# Side-chain changes in a minibinder against a Synechococcus DUF1830 protein

The target is a DUF1830 domain-containing protein from Synechococcus.

Target sequence: MEYCYHNRSAALVVLRSDQEDFYMEKVAFPFDMVSFNAPAAAKVFVWGYCNGSVEVIDSFIVGESDDCS

Starting minibinder: SPADLALARKADEILKTLIEKAPGMTLSELEDYAEQAWNLIMGAAPPTMSEAFRKILEESYLRAYRIALERHAAAEASGKGGGGKKKKNNNN

Predicted complex (target, then binder):
């Protein structure tokens, strides 16, 4: 199922999933929208550069319906 | 090593995207986003990464940045070829 993420920040971030059935890394530039294919209910972590290192700054669960807005 | 290859693939995706989006950026945006891209790549690197591999990544980064600059310059030469920042292109 295709899903869409909108980066609402001025910072470049990386969307990452490391589930056993779903491995993804996708970069999202500031204020851009990126799409990716994910299984329903997959959890996606948003990684950003913080305090000199890369840390998880957000997370979300993809739903049953695709939401590109 | 396998861990280094995973980082290299990640870096390649980030740098490829920078090149693809360069024509739609201002020069200031391109410089800022390239710096952010490098910070993400190096922030994800383990401290045990070999110097030889770091040099390979740095060379790849510099090459991608040069290509991105060339694409930006080409877009400006062809009359402000549009892209990601529609608002600014419309008013000036």
């Amino acid at each position: 199922m295709e899903y869409c993420y909108h980066n609402r920040s001025a910072a470049l971030v990386v969307l990452r999933s490391d589930q056993e059935d779903f491995y993804m890394e996708k970069v999202a530039f500031p204020f851009d929208m990126v799409s990716f294919n994910a299984p329903a209910a997959a959890k996606v972590f948003v990684w950003g550069y913080c305090n000199g290192s890369v840390e998880v700054i957000d997370s979300f669960i993809v739903g049953e319906s695709d939401d590109c807005s | 090593s396998p861990a280094d290859l995973a980082l290299a693939r990640k870096a390649d995706e980030i740098l490829k995207t920078l090149i693809e989006k360069a024509p739609g950026m201002t020069l200031s945006e391109l410089e800022d986003y390239a710096e952010q891209a490098w910070n993400l790549i190096m922030g994800a690197a383990p401290p045990t990464m070999s110097e030889a591999f770091r040099k390979i990544l740095e060379e790849s980064y510099l090459r991608a940045y040069r290509i991105a600059l060339e694409r930006h310059a080409a877009a400006e030469a062809s009359g402000k070829g549009g892209g990601g920042k529609k608002k600014k292109n419309n008013n000036n």

All structures and binding outcomes here are computed rather than measured.

## Design 1: Thr17→Lys

The predicted verdict on Thr17→Lys, in binder helix 1, is detrimental. Neither the start nor this variant can be placed reliably on the target, so there are no contacts to explain why. The start remains the best design so far.

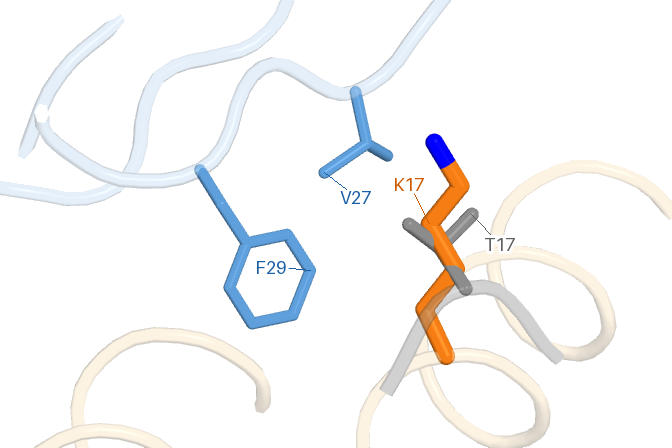
Thr17→Lys beside target Val27 and Phe29, with the old side chain gray, the new one orange and target residues blue. The close-ups each come from a single predicted structure, whose polar contacts are dashed; a bond that most other predictions lack is treated as absent in the text.

## Design 2: Ile14→Leu and Leu40→Ile

Built into the start, Ile14→Leu in helix 1 and Leu40→Ile in helix 2 loosen predicted binding. Both keep size and hydrophobicity while moving the side chain's branch point. The binding geometry is still uncertain, so the cause is unclear, and neither change is kept.

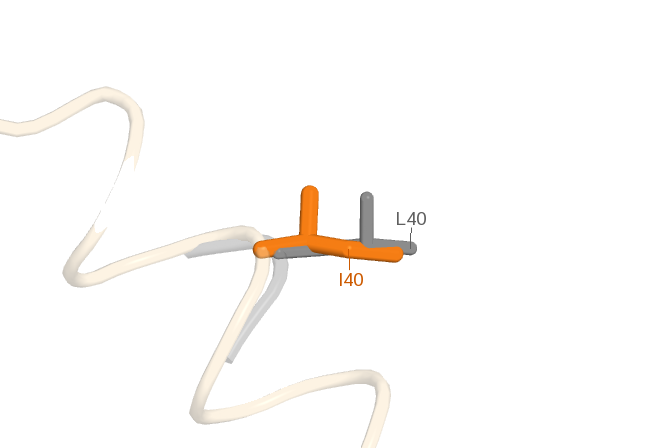
Leu40→Ile, with the old binder laid onto the new pose and no target residue near enough to draw.

## Design 3: Glu13→Ile and Leu18→Trp

The binder bearing Glu13→Ile and Leu18→Trp is expected to engage the target less tightly than the start. Helix 1 loses a negative charge and gains hydrophobic bulk, but no dependable binding mode emerges. Both changes are dropped.

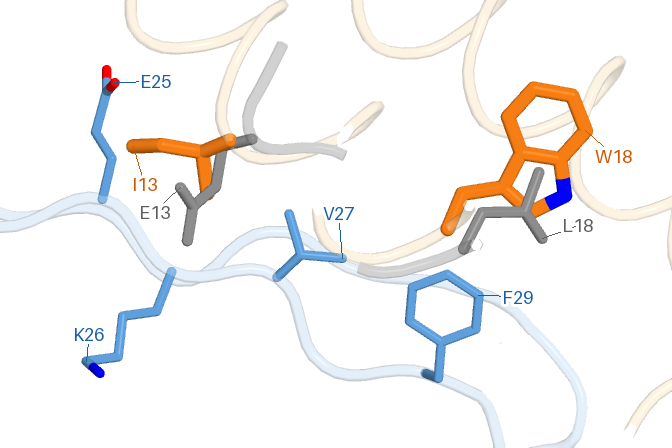
Glu13→Ile and Leu18→Trp near target Glu25, Lys26, Val27 and Phe29.

## Design 4: Leu18→His and Leu40→Arg

If Leu18→His and Leu40→Arg go in, the start remains the better predicted binder. Helices 1 and 2 each trade a leucine for a polar or charged residue. Losing hydrophobic surface may be the cost, though no trustworthy pose backs that up.

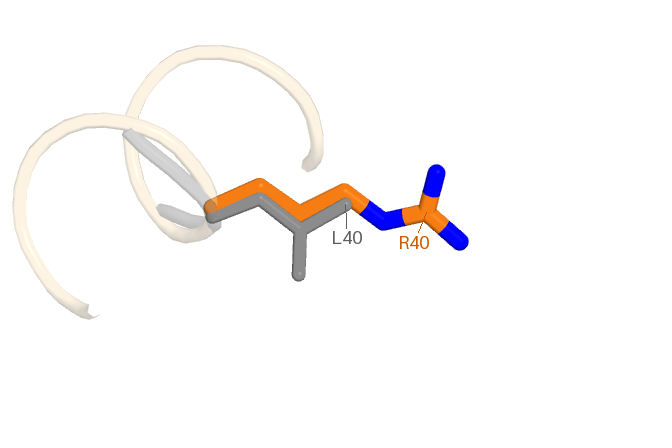
Leu40→Arg, with the old binder overlaid on the new pose and no target residue within drawing range.

## Design 5: Leu40→Phe

The effect of Leu40→Phe on predicted engagement is a large improvement. The binder now takes a well-defined position, with Phe40 on helix 2 resting against target Leu12, Val14, Trp47, Gly48 and Val54.

That patch is largely hydrophobic, and its glycine leaves room for a neighbor to come close. A broad, flat ring plausibly fills the space better than leucine does. This becomes the best design so far.

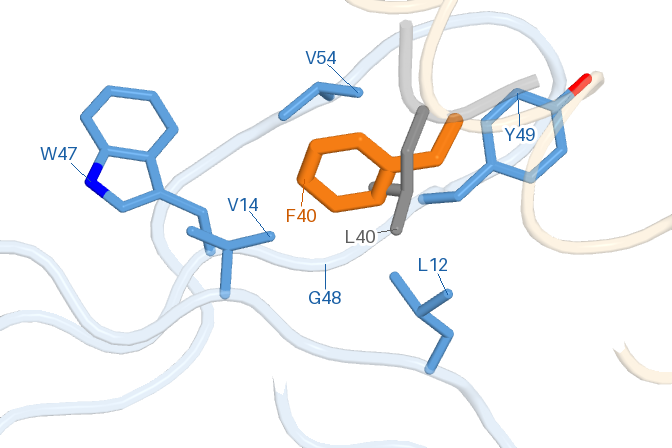
Leu40→Phe among target Leu12, Val14, Trp47, Gly48, Tyr49 and Val54.

## Design 6: Phe40→Arg

Phe40→Arg comes out as strongly detrimental in the prediction, and the defined pose is lost. Arginine has length and a flat end, but it would bring a charge to the nonpolar patch around target Leu12, Val14 and Trp47. Stripping water from that charge is probably too costly. Phe40 stays.

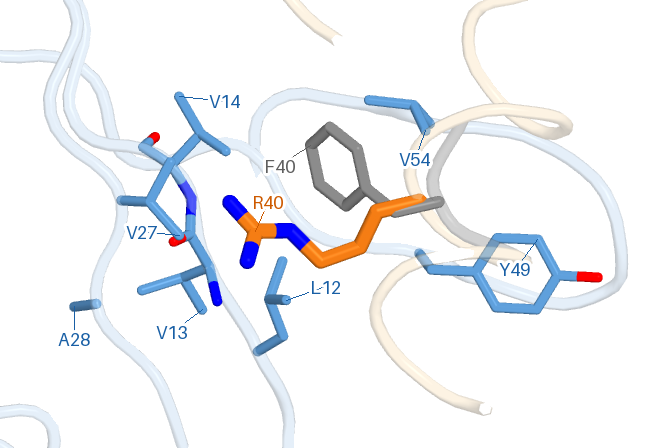
Phe40→Arg laid onto the earlier pose, near target Leu12, Val14, Val27, Tyr49 and Val54.

## Design 7: Lys21→Glu and Phe40→Leu

Introduced together, Lys21→Glu and Phe40→Leu greatly weaken modelled binding and leave no reliable pose. Binder Lys21, on helix 1, forms a salt bridge with target Asp32, which a glutamate would tend to repel. Leu40 also gives up the aromatic ring. That reversal alone could account for the loss, so the cost of the charge swap is unknown. Neither change is kept.

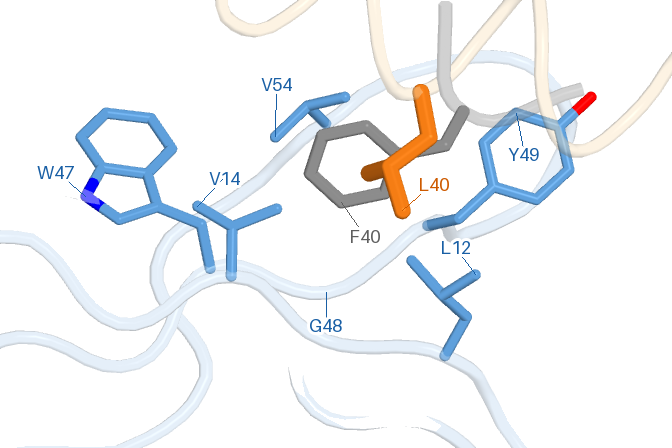
Phe40→Leu with target Leu12, Val14, Trp47, Gly48, Tyr49 and Val54.

## Design 8: Lys10→Gln and Ala37→Val

With Lys10→Gln and Ala37→Val, the binder is predicted to hold the target about as tightly as the best design so far. On helix 1, Lys10 lies against target Glu25 but also near the like charge of target Arg16. Neutral Gln10 keeps the Glu25 contact and adds a hydrogen bond to it.

On helix 2, Ala37 only grazes target Leu12, whereas Val37 reaches target Phe29. Binder Met25 also meets that ring, while binder Gln36 loses contact with target Ala11. The gains and losses may cancel, and the changes are not carried forward.

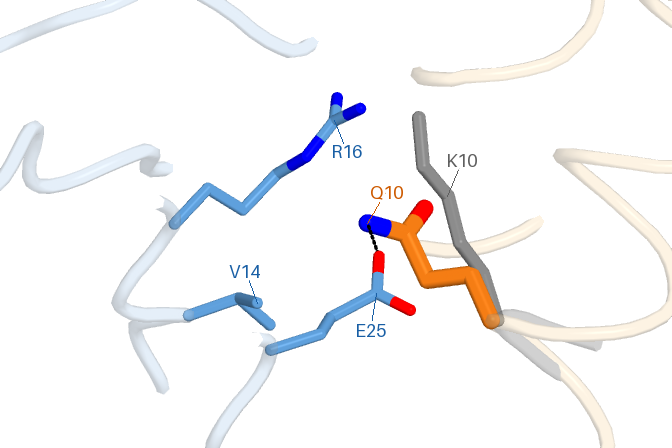
Lys10→Gln beside target Val14, Arg16 and Glu25.

## Design 9: Lys10→Tyr, Glu13→Asn and Gly43→Leu

Make Lys10→Tyr, Glu13→Asn and Gly43→Leu, and the best design so far is still expected to bind better. Tyr10 leaves target Glu25 and Arg16 for target Val14. Asn13 hydrogen-bonds to the backbone of target Glu25, a residue that Glu13 only brushes.

Gly43, on helix 2, makes a backbone-to-backbone hydrogen bond with target Val54. Leu43 replaces it with packing against target Tyr49, Gly52, Ser53 and Val54. Meanwhile binder Phe40 gains target Tyr49, and binder Ala44 loses target Val54. The leucine may prop the helix away from the target strand, though the three changes cannot be separated. All are dropped.

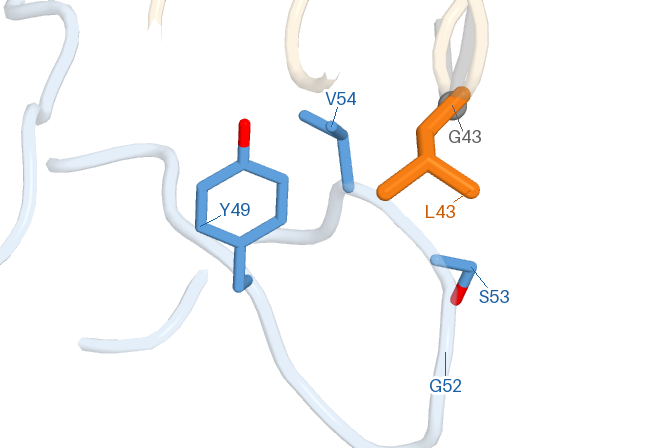
Gly43→Leu against target Tyr49, Gly52, Ser53 and Val54.

## Design 10: Ala37→Trp and Asn39→Phe

With Ala37→Trp and Asn39→Phe, computed engagement is sharply reduced. In the best design so far, these helix 2 positions make light contact with target Leu12 and lean on target Tyr49, respectively. The variant has no dependable pose, perhaps because one or both large rings keep the helix from seating. Neither is retained.

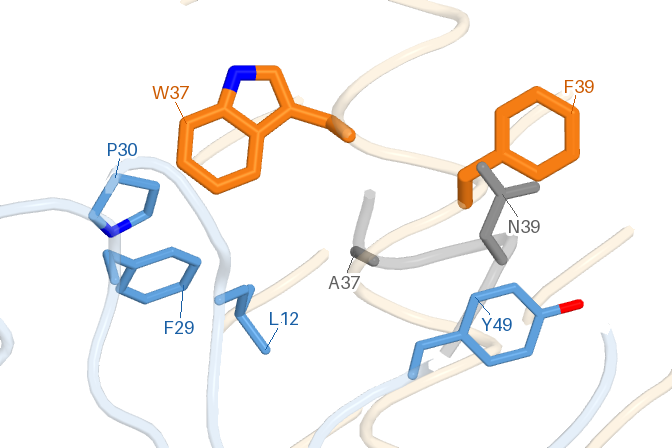
Ala37→Trp and Asn39→Phe near target Leu12, Phe29, Pro30 and Tyr49.

## Design 11: Thr17→Leu

The computed verdict on Thr17→Leu is inconsequential. Both side chains reach from helix 1 to target Val27 and Phe29. Leucine finds no new partner, so extra hydrophobicity here seems to buy little, and the change is not adopted.

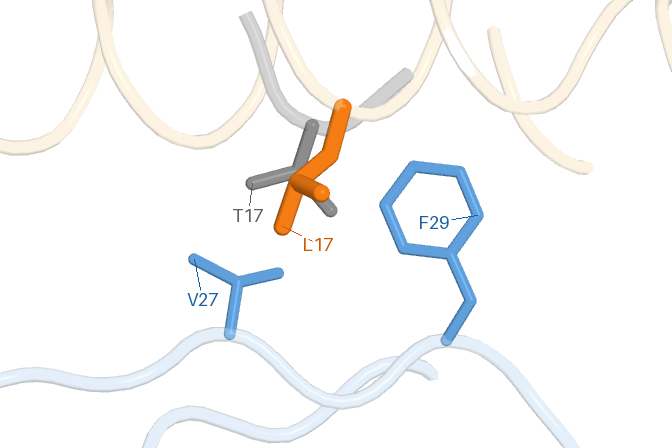
Thr17→Leu beside target Val27 and Phe29.

## Design 12: Leu18→Asp and Ala44→Leu

Placed in the best design so far, Leu18→Asp and Ala44→Leu severely loosen predicted binding, and the pose becomes uncertain. Leu18 on helix 1 sits against target Phe29, a poor partner for a carboxylate. Ala44 on helix 2 already touches target Val54 with only a methyl group, so leucine may crowd it. Either could be responsible, and both are discarded.

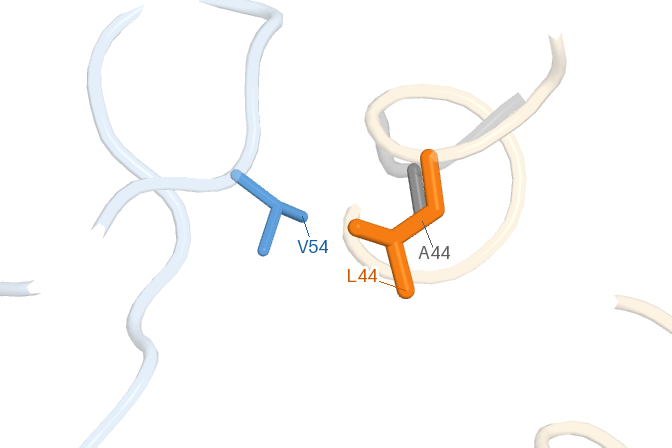
Ala44→Leu laid onto the earlier pose, next to target Val54.

## Design 13: Glu13→Lys and Thr17→Lys

The binder carrying Glu13→Lys and Thr17→Lys is predicted to engage the target more tightly than the best design so far. Glu13 only skims target Glu25 and Val27, while Lys13 forms a salt bridge with that glutamate. Lys17 keeps threonine's contacts with target Val27 and Phe29, adding a hydrogen bond to the Val27 backbone and a salt bridge to target Asp32.

Lysine seems suited to this surface because its hydrocarbon stem can cover nonpolar residues while its tip reaches an acid. Yet Thr17→Lys alone is unfavorable in design 1. It may need Phe40 to seat the binder first, or Lys13 may supply the gain. Both lysines are carried forward.

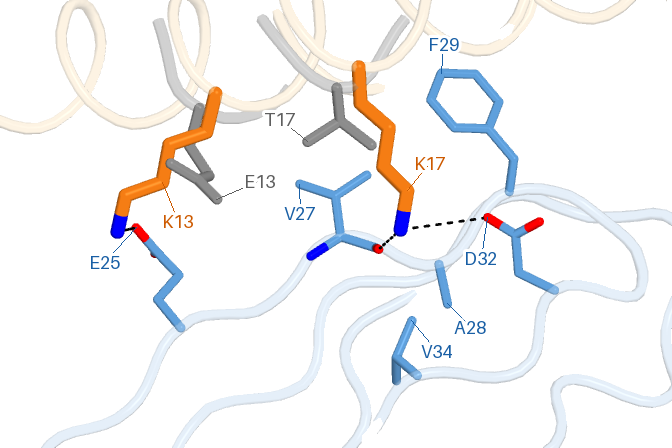
Glu13→Lys and Thr17→Lys with target Glu25, Val27, Phe29 and Asp32.

## Design 14: Phe40→Met

If Phe40→Met goes ahead, the best design so far is by far the better predicted binder. The variant cannot be placed with confidence. Methionine is hydrophobic but slim and flexible, and probably cannot match the ring's coverage of target Leu12, Val14, Trp47, Gly48 and Val54. Phe40 is retained.

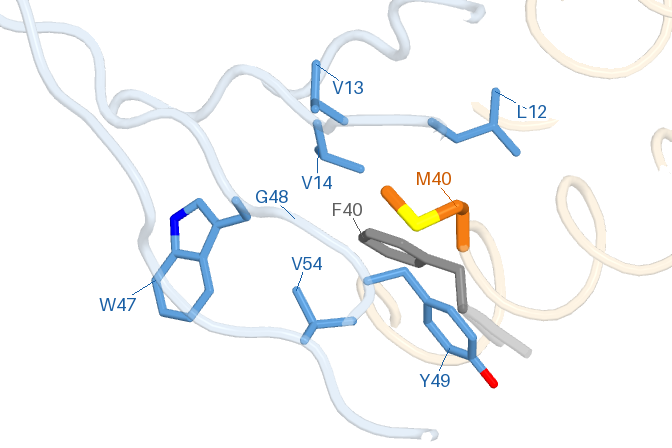
Phe40→Met among target Leu12, Val14, Trp47, Gly48, Tyr49 and Val54.

## Design 15: Lys10→Leu, Glu76→Gln and Ala77→Lys

The combined effect of Lys10→Leu, Glu76→Gln and Ala77→Lys is improved predicted engagement. In this background Lys10 has a salt bridge to target Glu25 but still lies near target Arg16. Leu10 gives up both the attraction and the repulsion, settling against target Val14 and Glu25. Binder Lys13 gains a hydrogen bond to the backbone of target Glu25, and binder Ile14 now meets target Phe29.

Positions 76 and 77, on helix 3, make no lasting target contact before or after. Leu10 is therefore the likeliest contributor, although it is not tested alone. All three changes are kept.

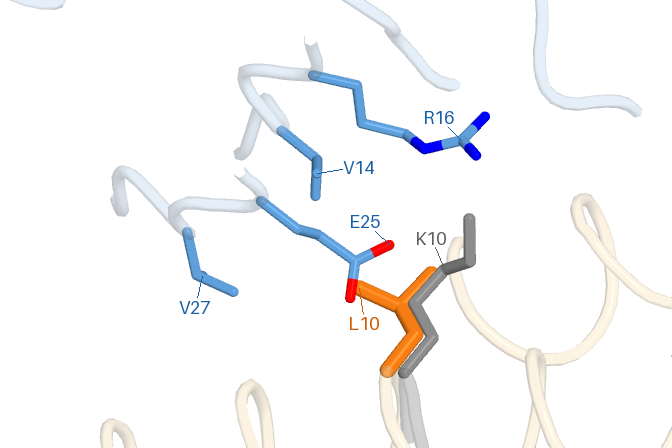
Lys10→Leu beside target Val14, Arg16, Glu25 and Val27.

## Design 16: Leu10→Arg, Asn39→Val and Phe40→Arg

The prediction for Leu10→Arg, Asn39→Val and Phe40→Arg is heavily detrimental, with no reliable pose. Arg10 would return a positive charge to the neighborhood of target Arg16. Val39, a relatively poor helix former, replaces the asparagine lying against target Tyr49. Arg40 again puts a charge in place of the ring, which design 6 suggests could be enough by itself. None is kept.

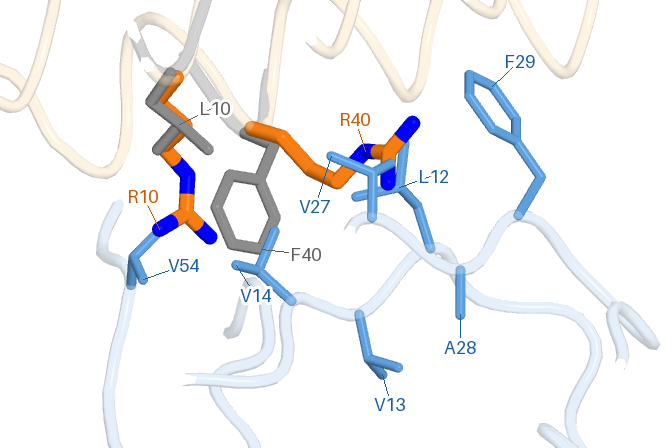
Phe40→Arg and Leu10→Arg laid onto the earlier pose, near target Leu12, Val14, Val27, Phe29 and Val54.

## Design 17: Gln36→Glu and Phe40→Leu

Engineered into the best design so far, Gln36→Glu and Phe40→Leu greatly loosen predicted binding, although a defined pose survives. On helix 2, Gln36 hydrogen-bonds to the backbones of target Ala10 and Leu12. Glu36 keeps only the Leu12 bond, consistent with a carboxylate that can accept hydrogen bonds but cannot donate them.

Leu40 still touches target Leu12 and Val14 but no longer reaches Trp47, Gly48 or Val54, suggesting what the ring adds. Binder Ile14 and Lys21 also lose target Phe29, while binder Met25 gains it. Both changes may contribute, and neither is adopted.

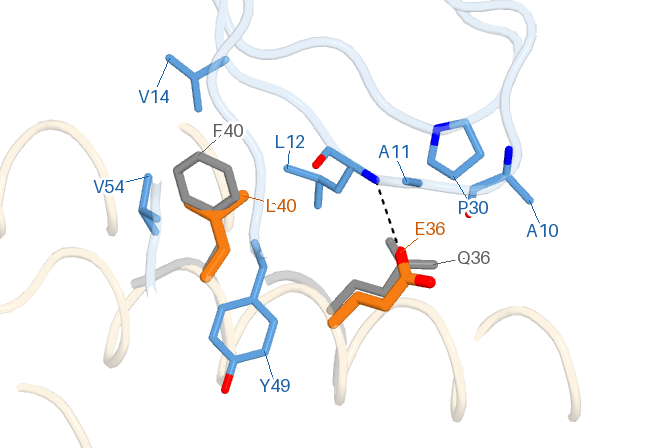
Gln36→Glu and Phe40→Leu with target Ala10, Leu12, Val14, Tyr49 and Val54.

## What this target wants from a binder

Design 15 is the best overall, with a confidently modelled interface and far better predicted binding than the start. It carries Lys10→Leu, Glu13→Lys, Thr17→Lys, Leu40→Phe, Glu76→Gln and Ala77→Lys.

Final sequence: SPADLALARLADKILKKLIEKAPGMTLSELEDYAEQAWNFIMGAAPPTMSEAFRKILEESYLRAYRIALERHAAAQKSGKGGGGKKKKNNNN

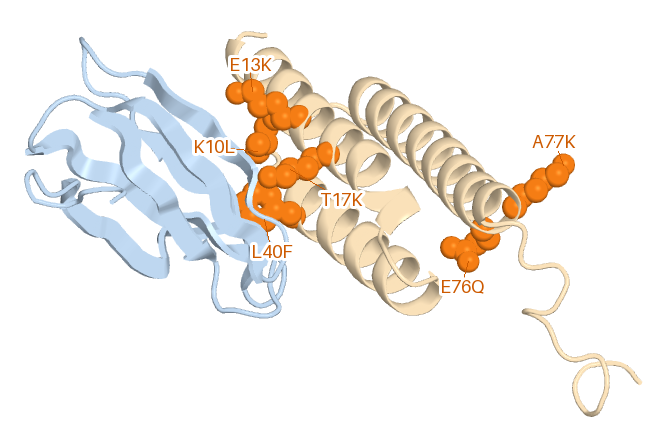
The final complex, with the target pale blue, the binder pale orange and side chains that differ from the start as orange spheres.

Above all, the predictions favor phenylalanine at binder position 40, covering target Leu12, Val14, Trp47, Gly48 and Val54. Elsewhere on helix 2, they favor keeping Gln36 for its bonds to the target backbone, Asn39 against target Tyr49, and the small Gly43 and Ala44 beside target Val54.

On helix 1, they favor a mix of hydrophobic and positive side chains. Leu10 meets target Val14, while Ile14 and Leu18, with Tyr33 from helix 2, gather around target Phe29. Lys13 pairs with target Glu25, and Lys17 and Lys21 with target Asp32.

The clearest things to avoid are leucine, methionine and arginine at binder position 40. The predictions also lean against acids at 18, 21 and 36, and bulky residues at 37, 39, 43 and 44, but that advice is less certain because it rests on changes made in combination.